# Mutating a minibinder against a DUF3718 protein

The target is the DUF3718 domain-containing protein of *Pseudidiomarina aestuarii*.

Target sequence: MMKWLIRITLSIIIGSSGYHIPSQAQQLGVQNVSADTALAICSFIRTNDTRALKQKLQYERKRLRDIYTSVRCNNLSLIQFALRHNAHDVGRFLAISANPDSVMQAGDMEWAKLNNLLDTPTGNVLRERMTCVRKSRVNGAEESCSQLFRNNDSRTENTLSFRR

Starting binder: MKIKKYELFLDGEYIRPAAVDEETNEVFNAEVADSSSIDVPVPVSSEDGVYRFESDGKEYEVVRPEDEE

Structure prediction before any mutation:
Amino acid sequence: MMKWLIRITLSIIIGSSGYHIPSQAQQLGVQNVSADTALAICSFIRTNDTRALKQKLQYERKRLRDIYTSVRCNNLSLIQFALRHNAHDVGRFLAISANPDSVMQAGDMEWAKLNNLLDTPTGNVLRERMTCVRKSRVNGAEESCSQLFRNNDSRTENTLSFRR
Amino acid sequence: MKIKKYELFLDGEYIRPAAVDEETNEVFNAEVADSSSIDVPVPVSSEDGVYRFESDGKEYEVVRPEDEE
């Protein structure tokens, strides 16, 4: 007898009418991500679909910081997976939005350097953000370096692009 | 890119959903908290719609669901 319930999960892309009705899961301290949601996240990163990723997080009522350490794609962090696949639209979003401590815990900078992926659109954003975070912590300033990108997007966004 | 949903098995037991890019033979699985991490090689050998690989001495199969398209 085939597991019909398992086959229903293949509707991740189609989004059957019964997709993730948020269970009245007890919200006390639970940040679970279903296997289907995790696979969707990895798939949106693989396909460089930032809009679909943001919509999925919104639908699940999750922030990136809530799931960054809970989901891995082929044993890679979300940023590493984006870098591996040259998914630089979603990769820049991840690099700007992920919790810096989670990025450091995952070793994303070291991984990117070892794999020669720092010199990419995602890698440049990752490097610039993490450099800012380290300087802010040495100086005792608790400034959010993601705000730095928001405040400087018109002035210095060209420093994030590669010039030949 | 031709990404389709597959099923991941360890020793014949279903574990979780997976995906395959059938053009590149790339297999990917999403791990969540409390699940074991699986290193997936790139690319993965396939035979008759079954992708097989070994990780940490364990043998995995990624199998297309019986429903096609």

All structures and outcomes described here are computed predictions, not experimental measurements.

## E7L

Binder residue E7, on the first strand, has no lasting contact with the target. Once E7L is introduced, predicted binding is about the same. Leucine finds no partner either, so the starting design remains the baseline.

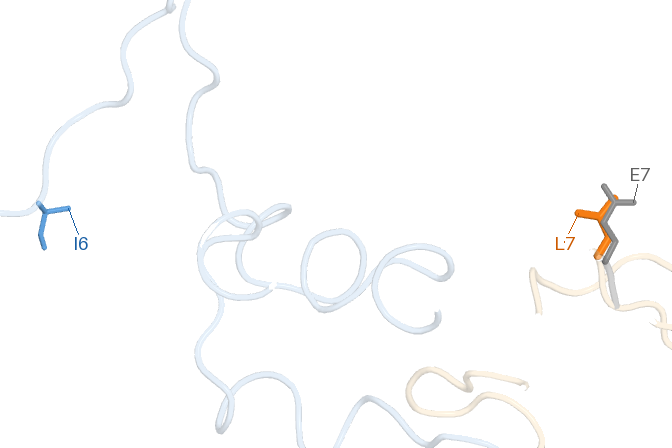
E7L near target I6, with the old side chain in gray, the new one in orange and the target in blue. Dashes in these pictures mark polar contacts in a single prediction; only those that persist from model to model count as bonds in the text.

## A30W and D67W

The binder's loop residue A30 nestles against target A38, L39 and C42, while its D67 makes no steady contact. The modelled interaction loses a great deal of strength against the baseline, and the pair is dropped. The binder can no longer be placed with confidence. Tryptophan is probably too large for alanine's niche, although D67W may contribute.

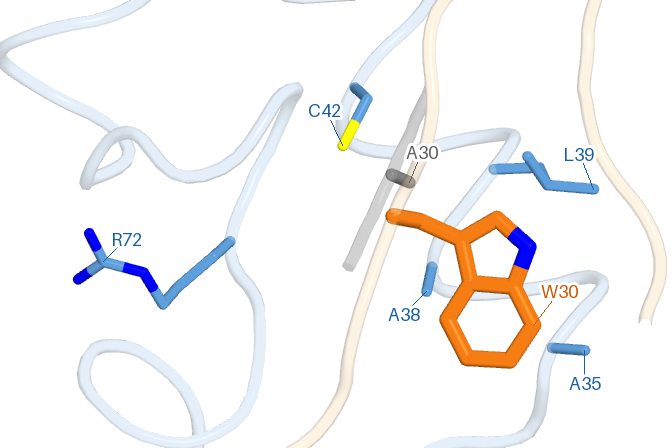
A30W with target A35, A38, L39, C42 and R72.

## N29I

Binder N29, in the same loop, hydrogen-bonds to target N74 through its backbone. The predicted change for N29I is an increase in binding, making this design the baseline. The backbone bonds persist, while binder F28 gains contact with target L39 and C42, and binder I3 with target T47. Isoleucine's branched side chain may steady the extended backbone and seat its neighbor better.

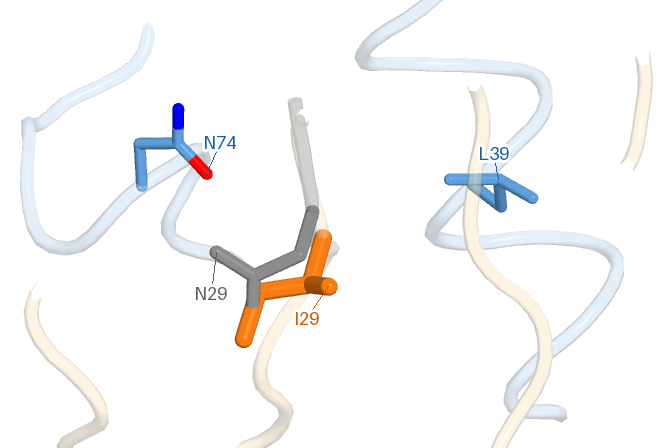
N29I with target L39 and N74.

## A18E and E31D

Binder A18, on the second strand, grazes target L39. The binder's loop residue E31 pairs backbones with target R72 and hydrogen-bonds to the backbone of N75. The model says these mutations greatly weaken the interface, and neither is kept. No reliable binding arrangement emerges. Aspartate may be too short to replace glutamate, or the charge at 18 may sit badly near leucine.

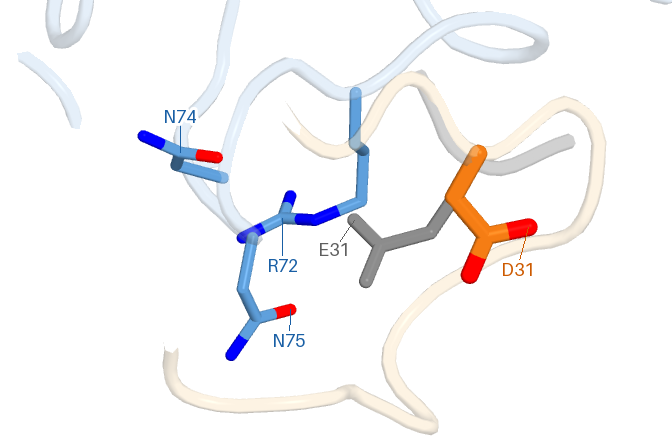
E31D with target R72, N74 and N75.

## E31M

This design changes binder E31 alone, with its bonds to target R72 and N75. With E31M, the binder is predicted to be neither tighter nor weaker, so the baseline stands. Methionine keeps the R72 backbone pairing. Target N75 loses its bonds to binder residues 31 and S37, while binder E26 gains one to target H85. A long side chain apparently suffices here, even uncharged.

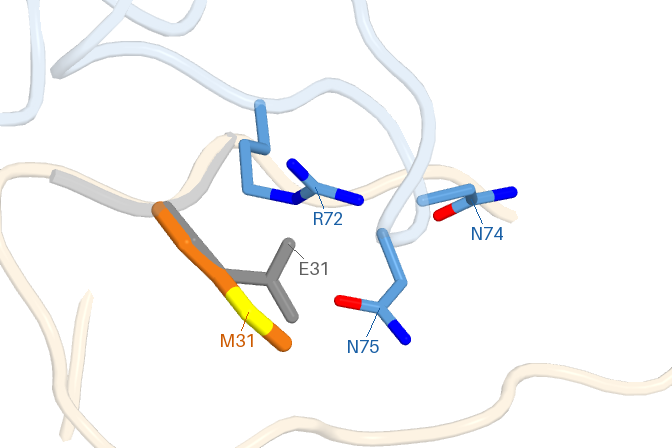
E31M with target R72, N74 and N75.

## V32T

The binder's loop residue V32 rests against target V33. The V32T variant gains predicted strength and becomes the baseline. Threonine only brushes target V33, S34, A35, A38 and S70, but binder E31 now lies against target R72 and N74 and bonds to the N74 backbone. Threonine keeps valine's branched shape while adding a hydroxyl, which may suit this partly polar spot and help position E31.

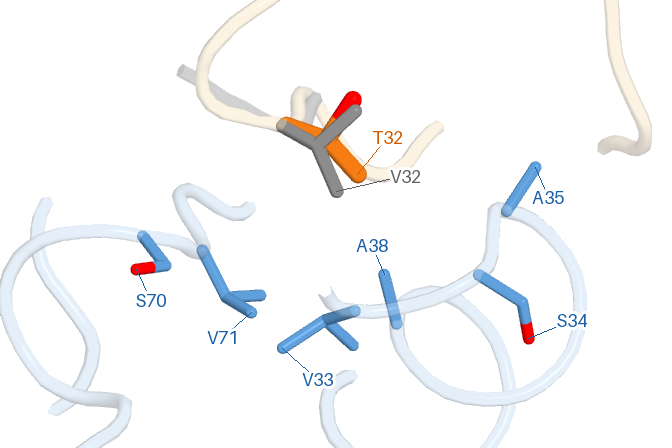
V32T with target V33, S34, A35, A38, S70 and V71.

## F28W and S36R

Binder F28, on the third strand, lies across target L39, C42, S43, R46 and F81. The binder's loop residue S36 has no regular partner. Predicted binding increases, and both mutations enter the baseline.

Tryptophan gives up L39, keeps the other contacts and adds a hydrogen bond to target S43, while arginine stays unengaged. Elsewhere, binder A30 touches target C42, but binder I3, D21 and E31 lose contacts with target T47, R46 and R72, respectively. An aromatic ring that can donate a hydrogen bond plausibly suits this patch, though neither mutation is tested alone.

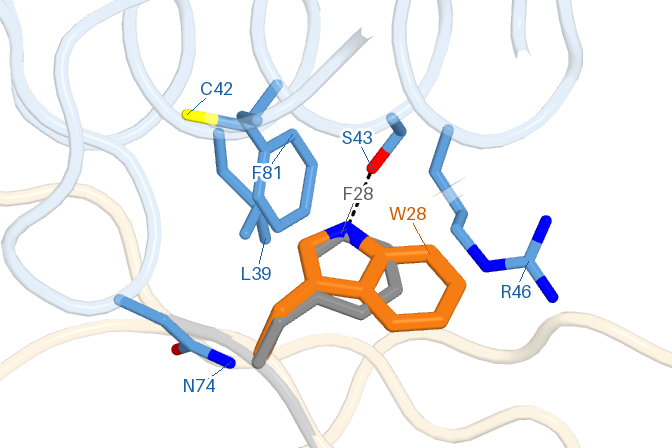
F28W with target L39, C42, S43, R46, N74 and F81.

## A33P and V42D

In the binder's loop, A33 forms a backbone hydrogen bond with target S70, and V42 has no stable contact. The model says this pair strengthens the interface, so both are carried forward.

Proline, lacking an amide hydrogen, leans on S70 instead of bonding to it, and aspartate finds no partner. The binder's I3, D21 and E31 contacts return, including the salt bridge from D21 to target R46, while binder W28 and A30 leave target C42. Proline may stiffen the loop favorably, but its effect cannot be separated from that of V42D.

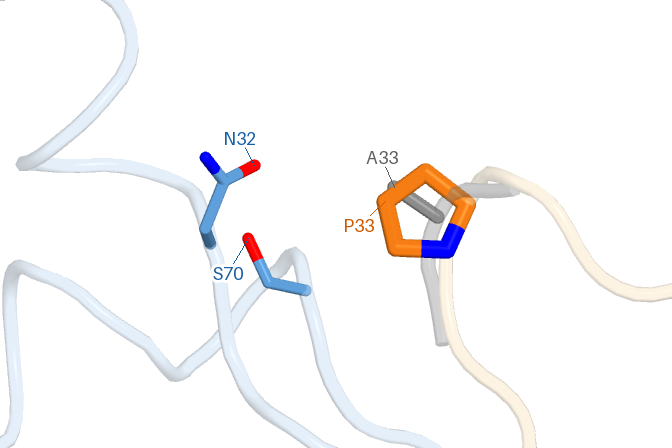
A33P with target N32 and S70.

## A30D and E31K

Binder A30 now touches target A38, and binder E31 engages target R72, N74 and N75. Once A30D and E31K are introduced, the binder is predicted to be much weaker, and the baseline is retained.

Aspartate contacts target A38 and V71 and bonds to the R72 backbone. Lysine keeps its pairing with R72 but abandons N74 and N75 for target T69 and S70. Burying a charge at 30 and placing a positive charge beside arginine could both be costly.

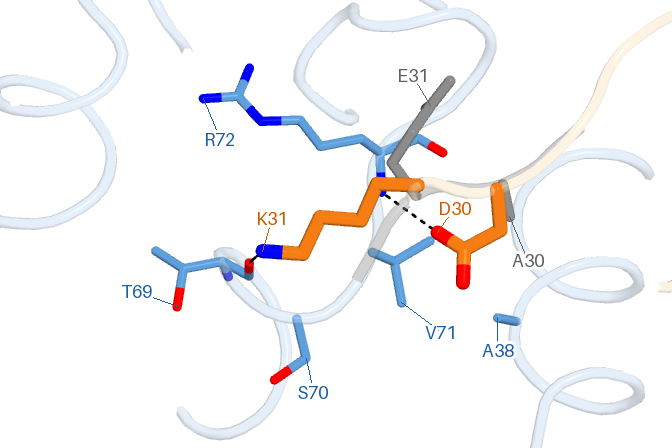
E31K and A30D with target A38, T69, S70, V71 and R72, the old binder overlaid on the new pose.

## P17Y

Binder P17, on the second strand, fits against A35, D36 and L39 of a target helix. The P17Y variant loses predicted strength against the baseline and is set aside. Tyrosine only skims D36 and L39, and binder E31 and I38 each lose a contact with target N75. Proline's compact ring probably fits the helix better.

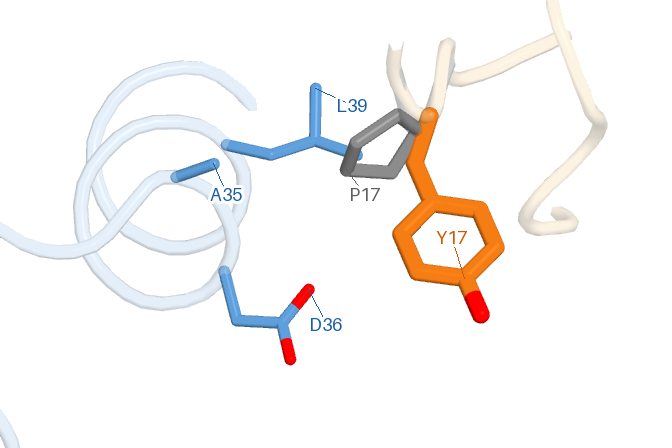
P17Y with target A35, D36 and L39.

## A19E

Binder A19, further along that strand, touches target L39. The predicted effect of A19E is a decrease in binding, so alanine stays. Glutamate keeps the L39 contact and hydrogen-bonds to target S43, while binder I3 leaves target T47. The new bond may not repay the cost of drawing a charge out of water beside leucine.

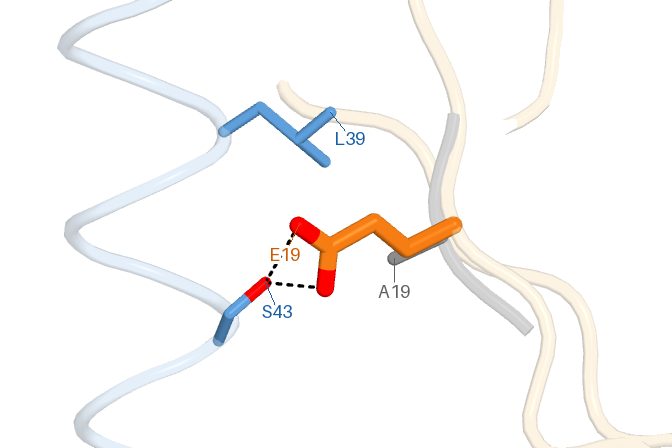
A19E with target L39 and S43.

## E31G

This mutation removes the side chain of binder E31, which lies along target R72, N74 and N75. The model says E31G weakens the interface, and it is not kept. The binder shifts, and glycine retains only the R72 backbone pairing. Since methionine is tolerated in an earlier baseline, lost bulk and added flexibility are likelier causes than lost charge.

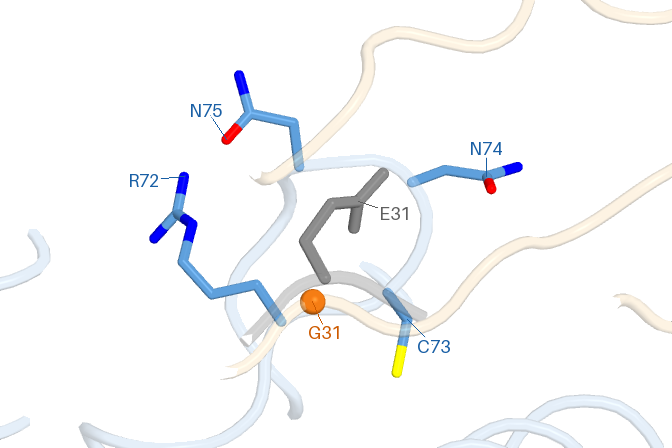
E31G with target R72, C73, N74 and N75.

## A18M and I29L

Binder A18 lightly touches target L39, and binder I29 makes backbone bonds to target N74. With both mutations, the binder becomes weaker in the prediction, so the baseline holds. Both positions keep their contacts, but binder P17, D21 and E31 lose interactions with target D36, R46 and N74, respectively. Leucine may brace the backbone less well than isoleucine, though A18M could be responsible.

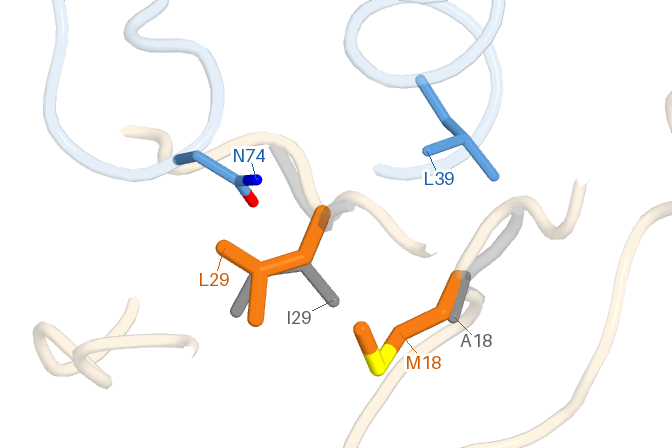
I29L and A18M with target L39 and N74.

## P17F

Phenylalanine replaces binder P17 at its contact with target A35, D36 and L39. The modelled interaction loses strength against the baseline, and proline stays. Like tyrosine, phenylalanine makes only glancing contact with D36 and L39, and the same contacts with target N75 disappear. This points to the large ring or the loss of proline, rather than tyrosine's hydroxyl.

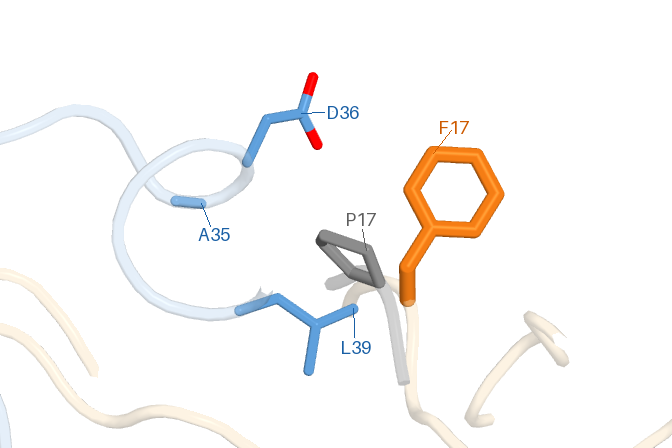
P17F with target A35, D36 and L39.

## V40E

The binder's loop residue V40 sits against target N74. Predicted binding decreases with V40E, which is discarded. Glutamate keeps that contact and forms a salt bridge with target R84, but binder D21 loses its bridge to target R46, and binder E26 its bond to target H85. The new charge pair seems not to offset these losses.

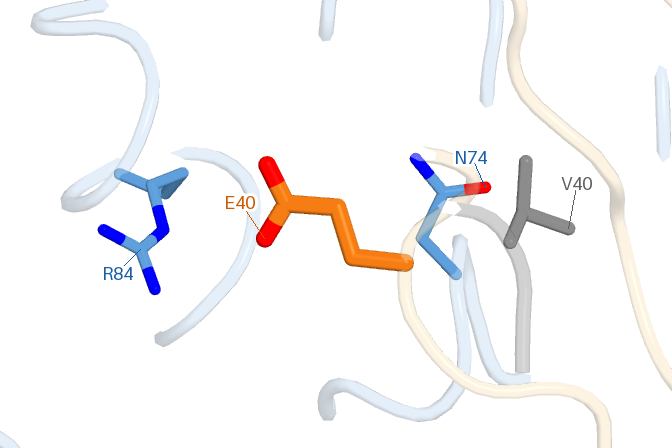
V40E with target N74 and R84.

## V27H

Binder V27, on the third strand, hydrogen-bonds to target N74 through its backbone. The model says V27H greatly weakens the interface, so valine is retained. The bond survives, but binder P17, D21 and I38 lose contacts with target L39, R46 and N75, respectively. Local contacts do not explain so large a drop; valine may support the binder's own fold.

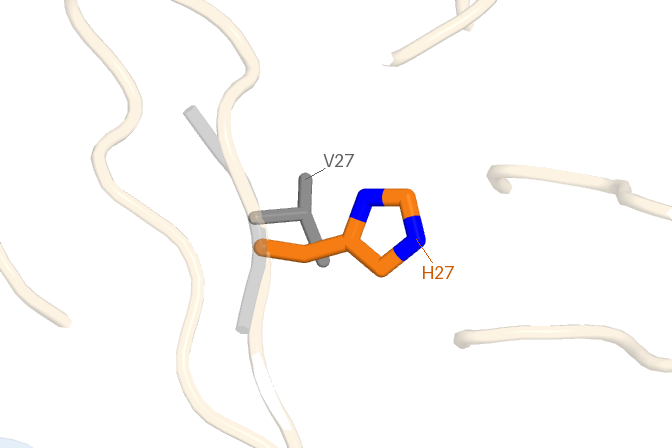
V27H, with no target residue close enough to be drawn.

## K5D and E59T

Binder K5, on the first strand, forms a salt bridge with target D36, while binder E59, on the fifth, has no persistent contact. Once both mutations are introduced, predicted binding is essentially unchanged, and the baseline stands. Aspartate loses the bridge and just grazes target L39, and threonine stays unengaged. The bridge appears dispensable, unless E59T compensates.

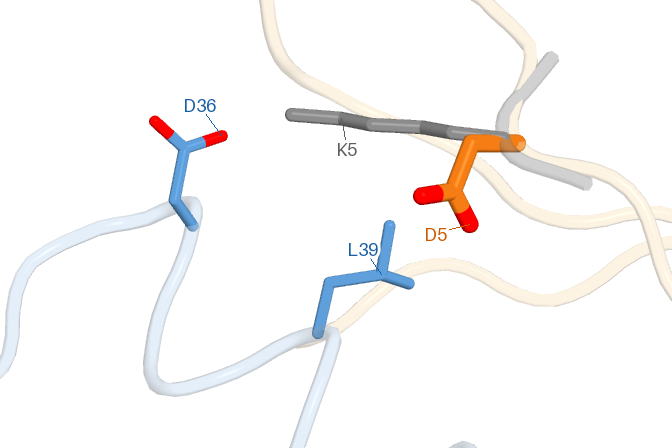
K5D with target D36 and L39.

## The resulting design

The best design combines F28W, N29I, V32T, A33P, S36R and V42D. It is predicted to bind far better than the start, with a confidently modelled interface.

Final binder: MKIKKYELFLDGEYIRPAAVDEETNEVWIAETPDSRSIDVPDPVSSEDGVYRFESDGKEYEVVRPEDEE

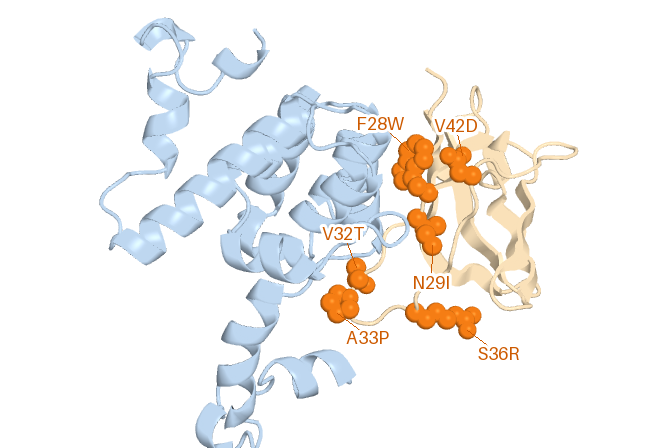
The final complex, with the target in pale blue, the binder in pale orange and the mutated side chains as orange spheres.

## What this target wants

The predictions favor an interface built on binder residues 27 to 33, running along the target's loop from R72 to N75 and held by backbone hydrogen bonds. They favor valine at 27, isoleucine at 29, threonine at 32 and a long side chain, glutamate or methionine, at 31. Proline at 33 belongs to a favorable pair. Binder S37, I38 and D39 add bonds to target N75, and V40 covers target N74.

Against the target's helices, the favored designs place an aromatic at binder position 28, with tryptophan reaching target S43, R46 and F81. Compact binder residues P17, A19 and A30 meet the helix bearing A35, A38 and L39, while acidic binder residues D21 and E26 pair with target R46.

The predictions disfavor aromatics at binder position 17, histidine at 27, glycine at 31 and glutamate at 19 or 40, even where it adds a polar bond. Bulk or charge at 30, and aspartate or lysine at 31, also look risky, though that evidence comes only from paired mutations.